# Mutational analysis of a nanobody designed against a replication protein

The target is a replication protein from Pseudomonadota, possibly a single domain of it.

Target sequence: MRDYAKVSPRFWLGETGRELRKAGAEAQVVAFYLMTSPHANMLGLYYLPVLYLAHETGLGLEGASKGLKRAVEAGFCSYDHDAEMVWVHEMAAWQVGETLKPGDNRCAGVRNEYASLPENAFLSAFYDRYKTDFHLDVEAE

Starting nanobody, numbered sequentially along the chain: QVQLQESGGGLVQPGGSLRLSCAASGTTVSLNPMGWYRQAPGKERELVASIEATGLIFYAESVEGRFTISRDNVKNTLYLQMNSLKPEDTAMYYCRDKVRRSWGQGTQVTVSS

Predicted starting complex, target first:
């Protein structure tokens, strides 16, 4: 578990922040929870039942479900109801970096975290988004 | 590099139909959350319809029942079928890859008698 999470002040000034503002207060609370969740990892693709979200935000099930739906519609995240997995699309870029050199020792950490993920609808999309930036295609010799 | 090319817009009478297409490259339409947005003159861009990687579909309330989003995984193309068009649907329509936050150049839809 991370000791803390950093959220850039620029979050409020960008396209995502504007879209979440239009999506409403529950969506903004959900988005900030997802970035700072004790259940999160460096990739931003992690197991999170809606009931955890509801309890830990204090929104209750109805408020959390509404906020999550609105955050998904705004393009902040995706949610796999069958696997109960959330993917915060940009979180890996925020936590790790936008790109890494092939020899960066963080590449192995990212690959190990990715390989440990449970089955979910977003594995291929995450790989497609970050393969080049994090060199996810290193094969065993 | 993601490239999104919209087509299929045009001038149509109220009650008419159009089908918009978005040919994509540099992204896989079947893997990523994709959406159609529109922007009328002097207004903010708004979501019209989206389809998530899971297959879950969202529609704006103003178009639900009239518009249908779909995709062709072989052609890597996103579609928007627009039926029962109204003057209020007049706008520039944009395709979006929601993960990469990439936009196409848009296709104009004009509904007037």
């Amino acid at each position: 578990m991370r000791d803390y999470a950093k959220v850039s002040p620029r979050f409020w000034l960008g396209e995502t922040g504007r879209e979440l503002r239009k999506a409403g207060a529950e969506a903004q609370v959900v988005a900030f929870y997802l970035m700072t969740s004790p259940h999160a990892n460096m990739l931003g693709l992690y197991y999170l039942p809606v009931l955890y979200l509801a309890h830990e935000t204090g929104l209750g099930l109805e408020g959390a479900s509404k906020g999550l739906k609105r955050a998904v519609e705004a393009g902040f995240c995706s949610y796999d109801h069958d696997a109960e997995m959330v993917w915060v699309h940009e979180m890996a870029a925020w936590q790790v970096g936008e790109t890494l050199k092939p020899g960066d020792n963080r590449c192995a950490g990212v690959r190990n975290e990715y390989a440990s993920l449970p089955e979910n609808a977003f594995l291929s999309a995450f790989y497609d988004r970050y393969k080049t930036d994090f060199h996810l295609d290193v094969e065993a010799e | 590099q993601v490239q999104l090319q919209e087509s299929g817009g045009g001038l149509v009478q109220p009650g008419g139909s159009l089908r918009l297409s978005c040919a994509a490259s540099g992204t896989t339409v079947s893997l990523n959350p994709m959406g159609w947005y529109r922007q009328a003159p002097g207004k903010e861009r708004e979501l019209v319809a989206s389809i998530e990687a899971t297959g879950l579909i969202f529609y704006a309330e103003s178009v639900e029942g009239r518009f249908t989003i779909s995709r062709d995984n072989v052609k890597n193309t996103l579609y928007l079928q627009m039926n029962s068009l109204k003057p209020e649907d007049t706008a520039m329509y944009y395709c979006r890859d929601k993960v990469r936050r990439s936009w196409g150049q848009g296709t104009q839809v004009t509904v007037s008698s």

All structures and binding effects described here are computed, and none has been measured.

## 1. F58Y + R96K + R101Y

In the starting nanobody, which is the initial reference, Phe58 of CDR2 packs against target Lys69, Val72 and Glu73. In CDR3, Arg96 forms salt bridges with target Glu15 and Glu19, and Arg101 hydrogen-bonds to target Thr16.

The combination is predicted to be damaging. Of those target partners, Tyr58 keeps only Glu73 and Lys96 only Glu15. Tyr101 retains the Thr16 bond and reaches target Gly75 and Glu90, while binder Trp103 meets Glu15. These gains may not offset the thinner packing and reduced positive charge beside an acidic surface.

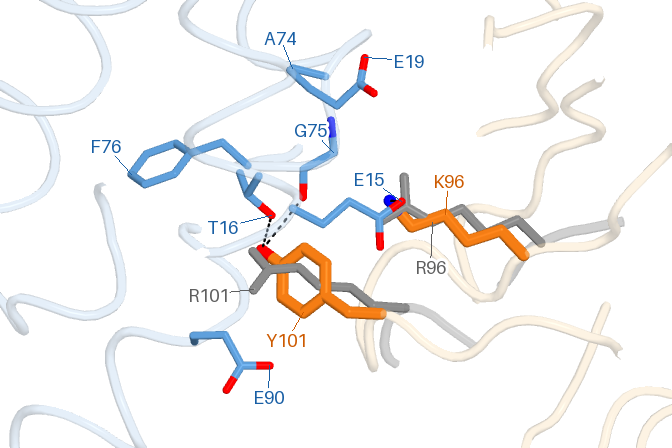
R101Y and R96K near target Glu15, Thr16, Glu19 and Glu90, with old side chains gray, new ones orange and target residues blue. Throughout, dashed lines are the polar contacts of just the one model drawn; some don't hold up in repeat predictions, and the text doesn't count them.

## 2. L31R + P33S

Both mutations lie in CDR1, where Leu31 rests on target Ser124 and Pro33 only grazes target Ser78 and His89.

A damaging effect is predicted. Arg31 still contacts Ser124 and Ser33 adds a hydrogen bond to Ser78, but binder Arg100 loses its salt bridge with target Asp128. That loss may outweigh the new bond, though either mutation could be responsible.

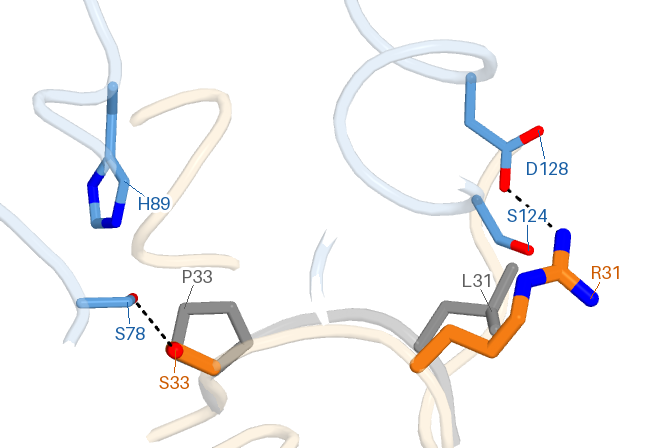
L31R and P33S with target Ser78, His89, Ser124 and Asp128.

## 3. T28H + R96Y + V99H

Thr28 of CDR1 lies at the edge of target Asp128. Arg96 pairs with target Glu15 and Glu19, and its CDR3 neighbor Val99 packs against target Trp87, His89 and Arg129.

This design is predicted to be severely damaging, and no reliable binding pose emerges. Tyrosine cannot form the salt bridges, and histidine may be too large and polar for the space valine fills, but these effects cannot be separated.

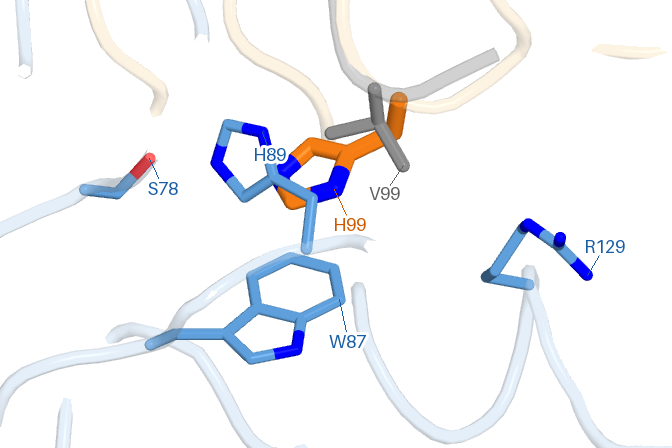
V99H overlaid on the reference pose, with target Ser78, Trp87, His89 and Arg129.

## 4. P33N

This single mutation replaces the CDR1 proline that lightly contacts Ser78, on a target strand, and His89, on a target loop.

The change is predicted to be highly damaging, leaving the nanobody's placement uncertain. Such slight contacts do not explain so large an effect. Proline may instead hold CDR1 in shape, or occupy a space that admits the small serine of design 2 more readily than asparagine.

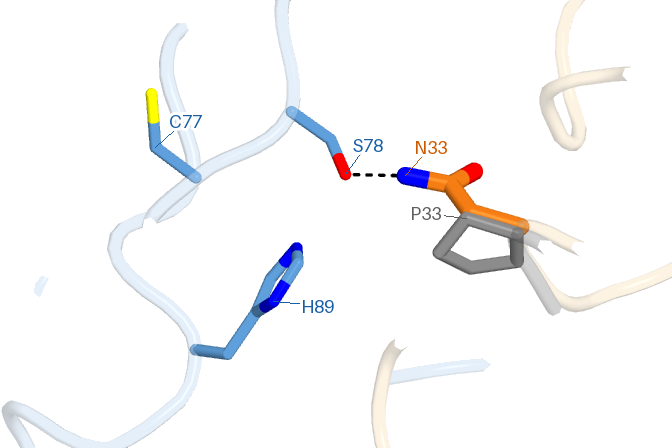
P33N beside target Cys77, Ser78 and His89.

## 5. P33E + R101G

Pro33, near target Ser78 and His89, becomes acidic, and Arg101 gives up the side chain that packs against and hydrogen-bonds to target Thr16.

Here the predicted damage is severe, with no dependable model of the complex. Given design 4, losing proline may be sufficient, although glycine could also loosen CDR3.

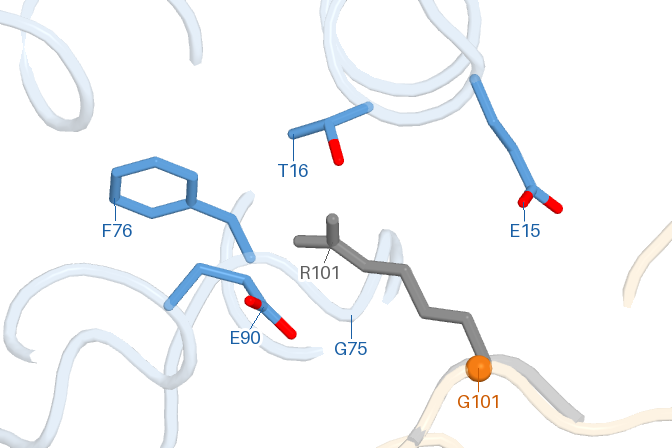
R101G superimposed on the reference pose, with target Glu15, Thr16 and Glu90.

## 6. P33L + T54D + R101K

Pro33 skims target Ser78 and His89, Thr54 of CDR2 packs against target Asp80 and Phe122, and Arg101 bonds to target Thr16.

Together the mutations are predicted to be strongly damaging, and the pose is again unresolved. Proline replacement is one plausible cause. Another is that Asp54 would bring a negative charge next to Asp80 and the nonpolar ring of Phe122.

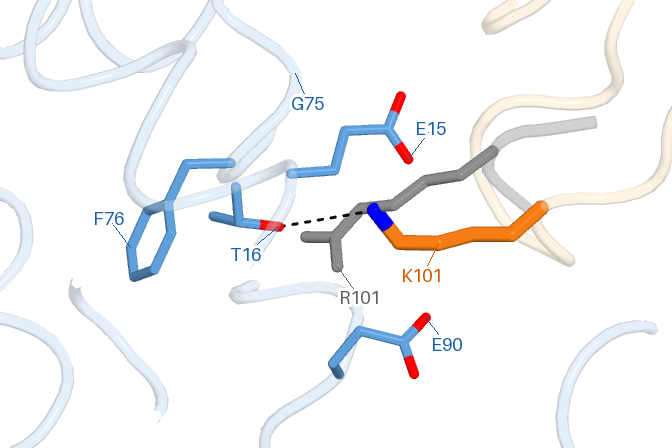
R101K near target Glu15, Thr16, Gly75 and Glu90.

## 7. N32Y

Asn32 of CDR1 makes only marginal contact with Ala125 and Asp128, on a target helix.

The mutation is predicted to be advantageous, and this design becomes the reference. Tyr32 packs against target Ala125, Asp128 and Arg129, and hydrogen-bonds to Asp128 and to the backbones of Ala125 and Arg129. Its ring and hydroxyl apparently exploit a surface that asparagine hardly reaches.

The gain comes despite losing the salt bridge from binder Arg96 to target Glu19. Binder Lys98 also shifts its hydrogen bond from the backbone of target Val72 to that of Glu73.

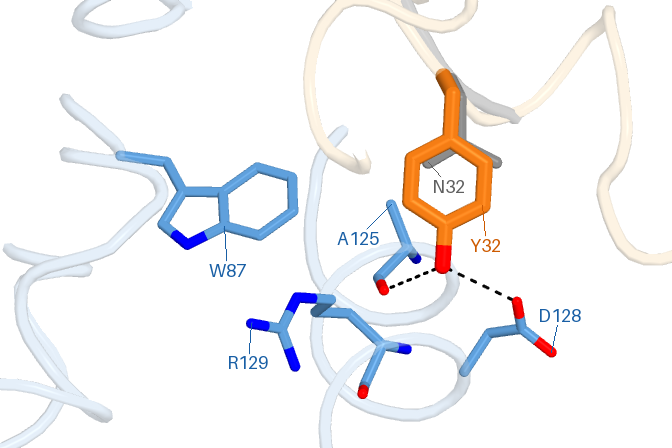
N32Y with target Trp87, Ala125, Asp128 and Arg129.

## 8. Y32N + K98L

Tyr32, which lies against target Ala125, Asp128 and Arg129, reverts to asparagine. Lys98 of CDR3, bonded to the backbone of target Glu73, becomes leucine.

The pair is predicted to be very damaging. Asn32 again scarcely reaches the helix, and Leu98 only brushes target Gly75 and His89. Salt bridges gained by binder Arg96 and Arg101 at the target's Glu15 and Glu19 patch do not compensate. The drop exceeds the gain in design 7, suggesting that losing the hydrogen-bond donor at position 98 adds to the cost.

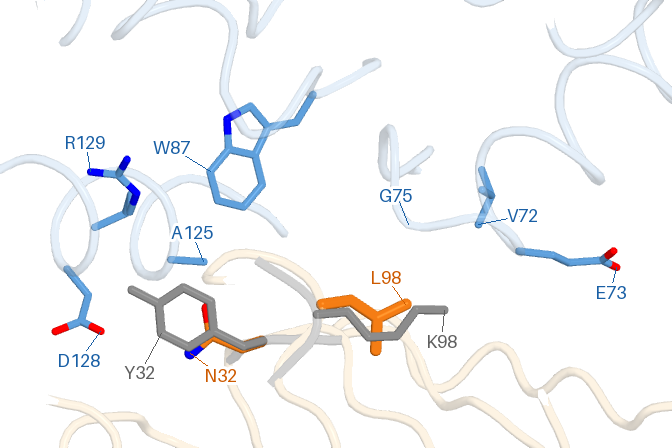
Y32N and K98L with target Glu73, Gly75, Ala125, Asp128 and Arg129.

## 9. Y32P + R96Q + R101S

In the reference, Tyr32 engages the target helix from Ala125 to Arg129, Arg96 pairs with target Glu15, and Arg101 bonds to target Thr16.

Severe damage is predicted, and the nanobody cannot be placed with confidence. Proline offers neither an aromatic ring nor a hydroxyl, and CDR3 loses two positive charges, so several interactions probably weaken at once.

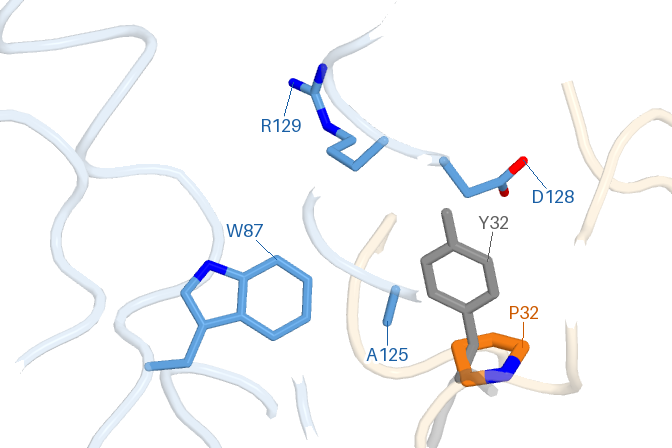
Y32P near target Trp87, Ala125, Asp128 and Arg129.

## 10. Y32L + F58W

Tyr32 contacts target Ala125, Asp128 and Arg129, while Phe58 lies against target Lys69, Val72 and Glu73.

These substitutions are predicted to be damaging. Leu32 packs only against Ala125, and Trp58 makes glancing contact with Lys69 and Glu73. Binder Glu52 loses a hydrogen bond to target Ser78, although binder Thr28 gains one to Asp128 and Arg96 recovers Glu19. Leucine seems an incomplete substitute for tyrosine, and the larger ring at position 58 may fit less closely.

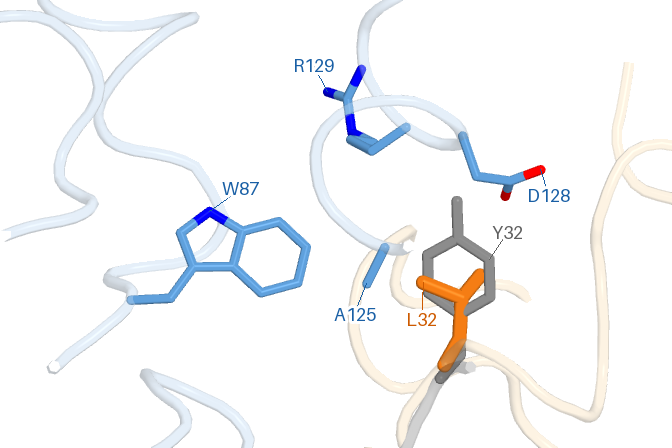
Y32L shown with target Trp87, Ala125, Asp128 and Arg129.

## 11. L31F

Leu31 of CDR1, which packs against target Ser124, is exchanged for an aromatic residue.

The mutation is predicted to be tolerated, with no clear gain or loss, and the reference is unchanged. Phe31 contacts target Ala125 and Asp128 as well as Ser124. Extra contact at this position therefore appears to be worth little.

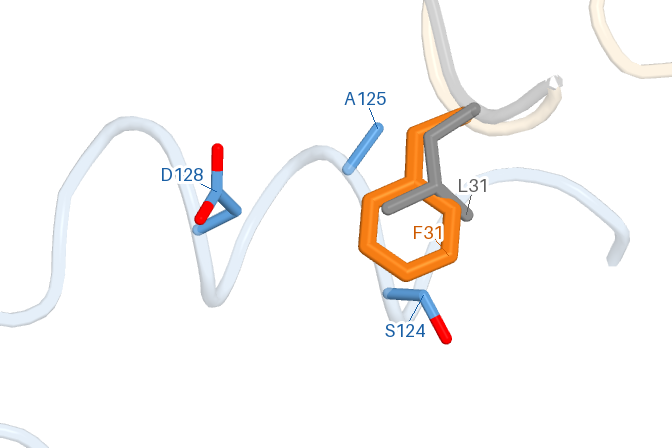
L31F beside target Ser124, Ala125 and Asp128.

## 12. Y32F + V99A + R100S

Tyr32 hydrogen-bonds to the target helix, and Val99 packs against target Trp87, His89 and Arg129. Arg100 of CDR3 lies against Arg129 and holds target Asp128 through both a salt bridge and a hydrogen bond to its backbone.

The set is predicted to be highly damaging and yields no trustworthy pose. Removing a hydroxyl, nonpolar bulk and a charge from the same patch probably undermines it. The value of the tyrosine hydroxyl alone remains unknown.

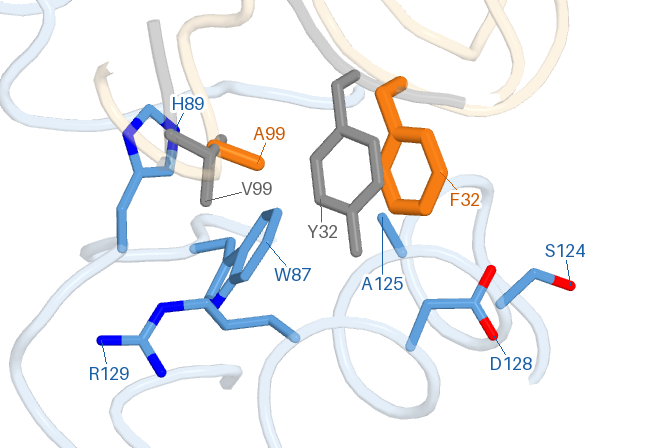
Y32F and V99A with target Trp87, His89, Ala125, Asp128 and Arg129.

## 13. P33N + E52S + R100N

Pro33 borders target Ser78 and His89. Glu52 of CDR2 packs against target Val72 and bonds to Ser78, and Arg100 pairs with target Asp128.

The prediction is again for severe damage, without a well-defined complex. P33N alone had this effect in design 4, so little can be inferred about the other two mutations, although asparagine cannot preserve the salt bridge.

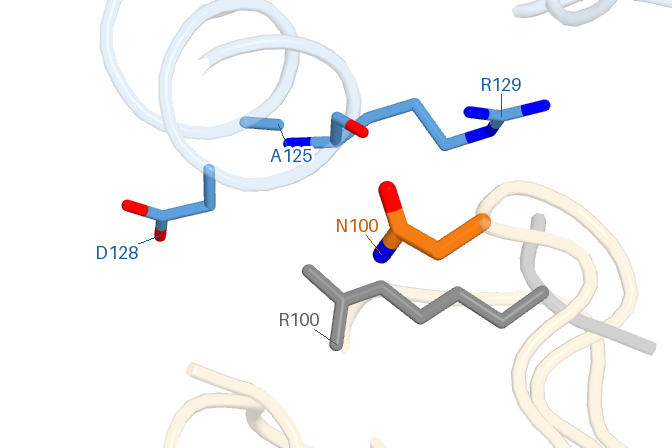
R100N near target Ala125, Asp128 and Arg129.

## 14. Y32R

Arginine replaces the tyrosine that packs against and hydrogen-bonds to target Ala125, Asp128 and Arg129.

On its own, this mutation is predicted to be severely damaging, and no convincing pose remains. Arginine could in principle pair with Asp128, but it would also sit near the like charges of target Arg129 and binder Arg100. The site appears better suited to a neutral, rigid ring.

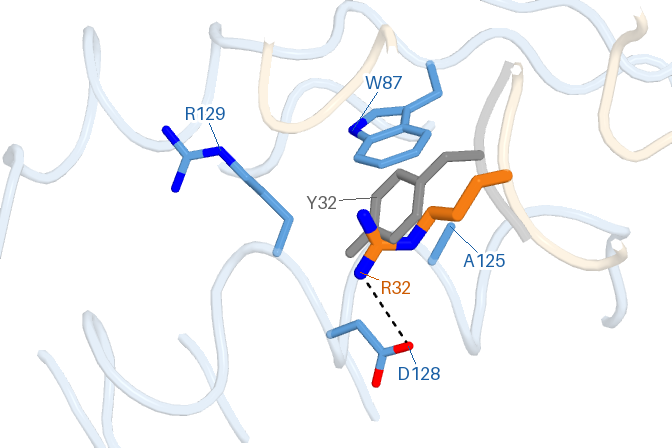
Y32R with target Trp87, Ala125, Asp128 and Arg129.

## 15. L31D + K98R + R101K

Leu31 rests on target Ser124. In CDR3, Lys98 bonds to the backbone of target Glu73 and Arg101 to target Thr16.

The combination is predicted to be advantageous and is carried forward as the reference. Arg98 and Lys101 preserve both hydrogen bonds and both charges. Asp31 only skirts target Ser124 and Ala125, and binder Tyr32 loses its hydrogen bond to target Asp128. The contacts do not explain the gain, and no single mutation can be credited. The presence of R101K here does suggest that it was not the main problem in design 6.

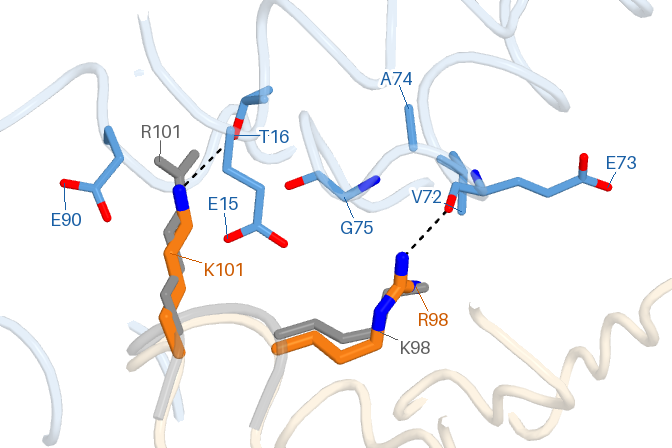
K98R and R101K with target Glu15, Thr16, Val72, Glu73 and Glu90.

## 16. D31I + A53P

Asp31 makes slight contact with target Ser124 and Ala125, and Ala53 of CDR2 packs against target Phe122.

An advantageous effect is predicted, and both mutations are retained. Ile31 packs against Ser124 and Ala125, Pro53 keeps the Phe122 contact, and binder Tyr32 regains its bond to target Asp128. Isoleucine removes a negative charge near Asp128, while proline may stiffen CDR2 against the aromatic ring. Either or both could account for the improvement.

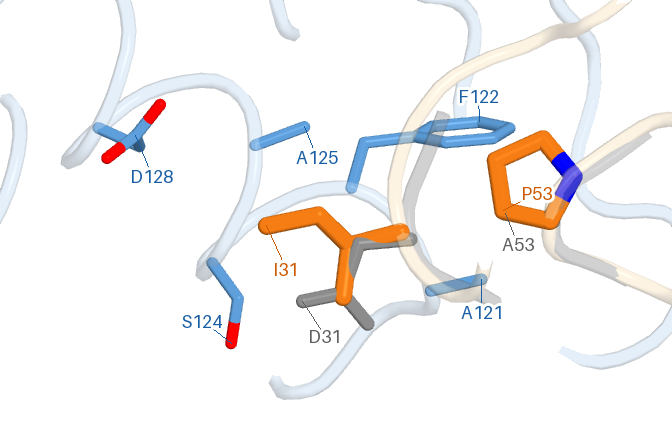
D31I and A53P with target Phe122, Ser124, Ala125 and Asp128.

## The best design and what the target favors

Design 16 is the best overall, differing from the start by L31I + N32Y + A53P + K98R + R101K. Its interface is modelled with confidence, and its predicted binding is much better than that of the starting nanobody.

Final sequence: QVQLQESGGGLVQPGGSLRLSCAASGTTVSIYPMGWYRQAPGKERELVASIEPTGLIFYAESVEGRFTISRDNVKNTLYLQMNSLKPEDTAMYYCRDRVRKSWGQGTQVTVSS

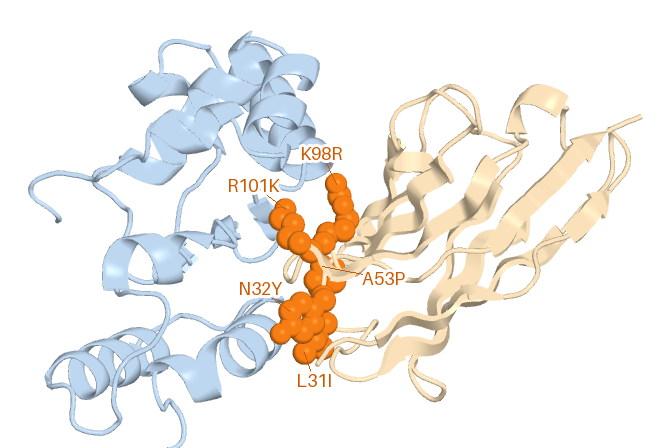
The whole final complex, with the target pale blue, the nanobody pale orange and side chains that differ from the start as orange spheres.

The predictions favor a binder that grips the target helix from Phe122 to Arg129. Tyrosine at binder position 32, which combines packing with hydrogen bonding, is the only improvement traced to a single mutation. Beside it, Arg100 supplies a positive charge for target Asp128, and the compact, nonpolar Val99 fits against target Trp87, His89 and Arg129. Binder Pro53 and Thr54 cover target Phe122. Position 31 is more permissive, with isoleucine in the best design.

Elsewhere, the favored designs keep CDR3 basic, with Arg96 facing target Glu15, a lysine or arginine at 98 bonding to the backbone around target Glu73, and either residue at 101. Binder Phe58 packs against Glu73, Glu52 meets target Val72 and Ser78, and framework Glu44 pairs with target Lys22 but was never varied.

The predictions argue most directly against replacing binder Pro33, despite its sparse contacts, and against arginine at position 32. They also disfavor removing positive charge from CDR3 or altering Val99 or Phe58, although that evidence comes only from combined mutations.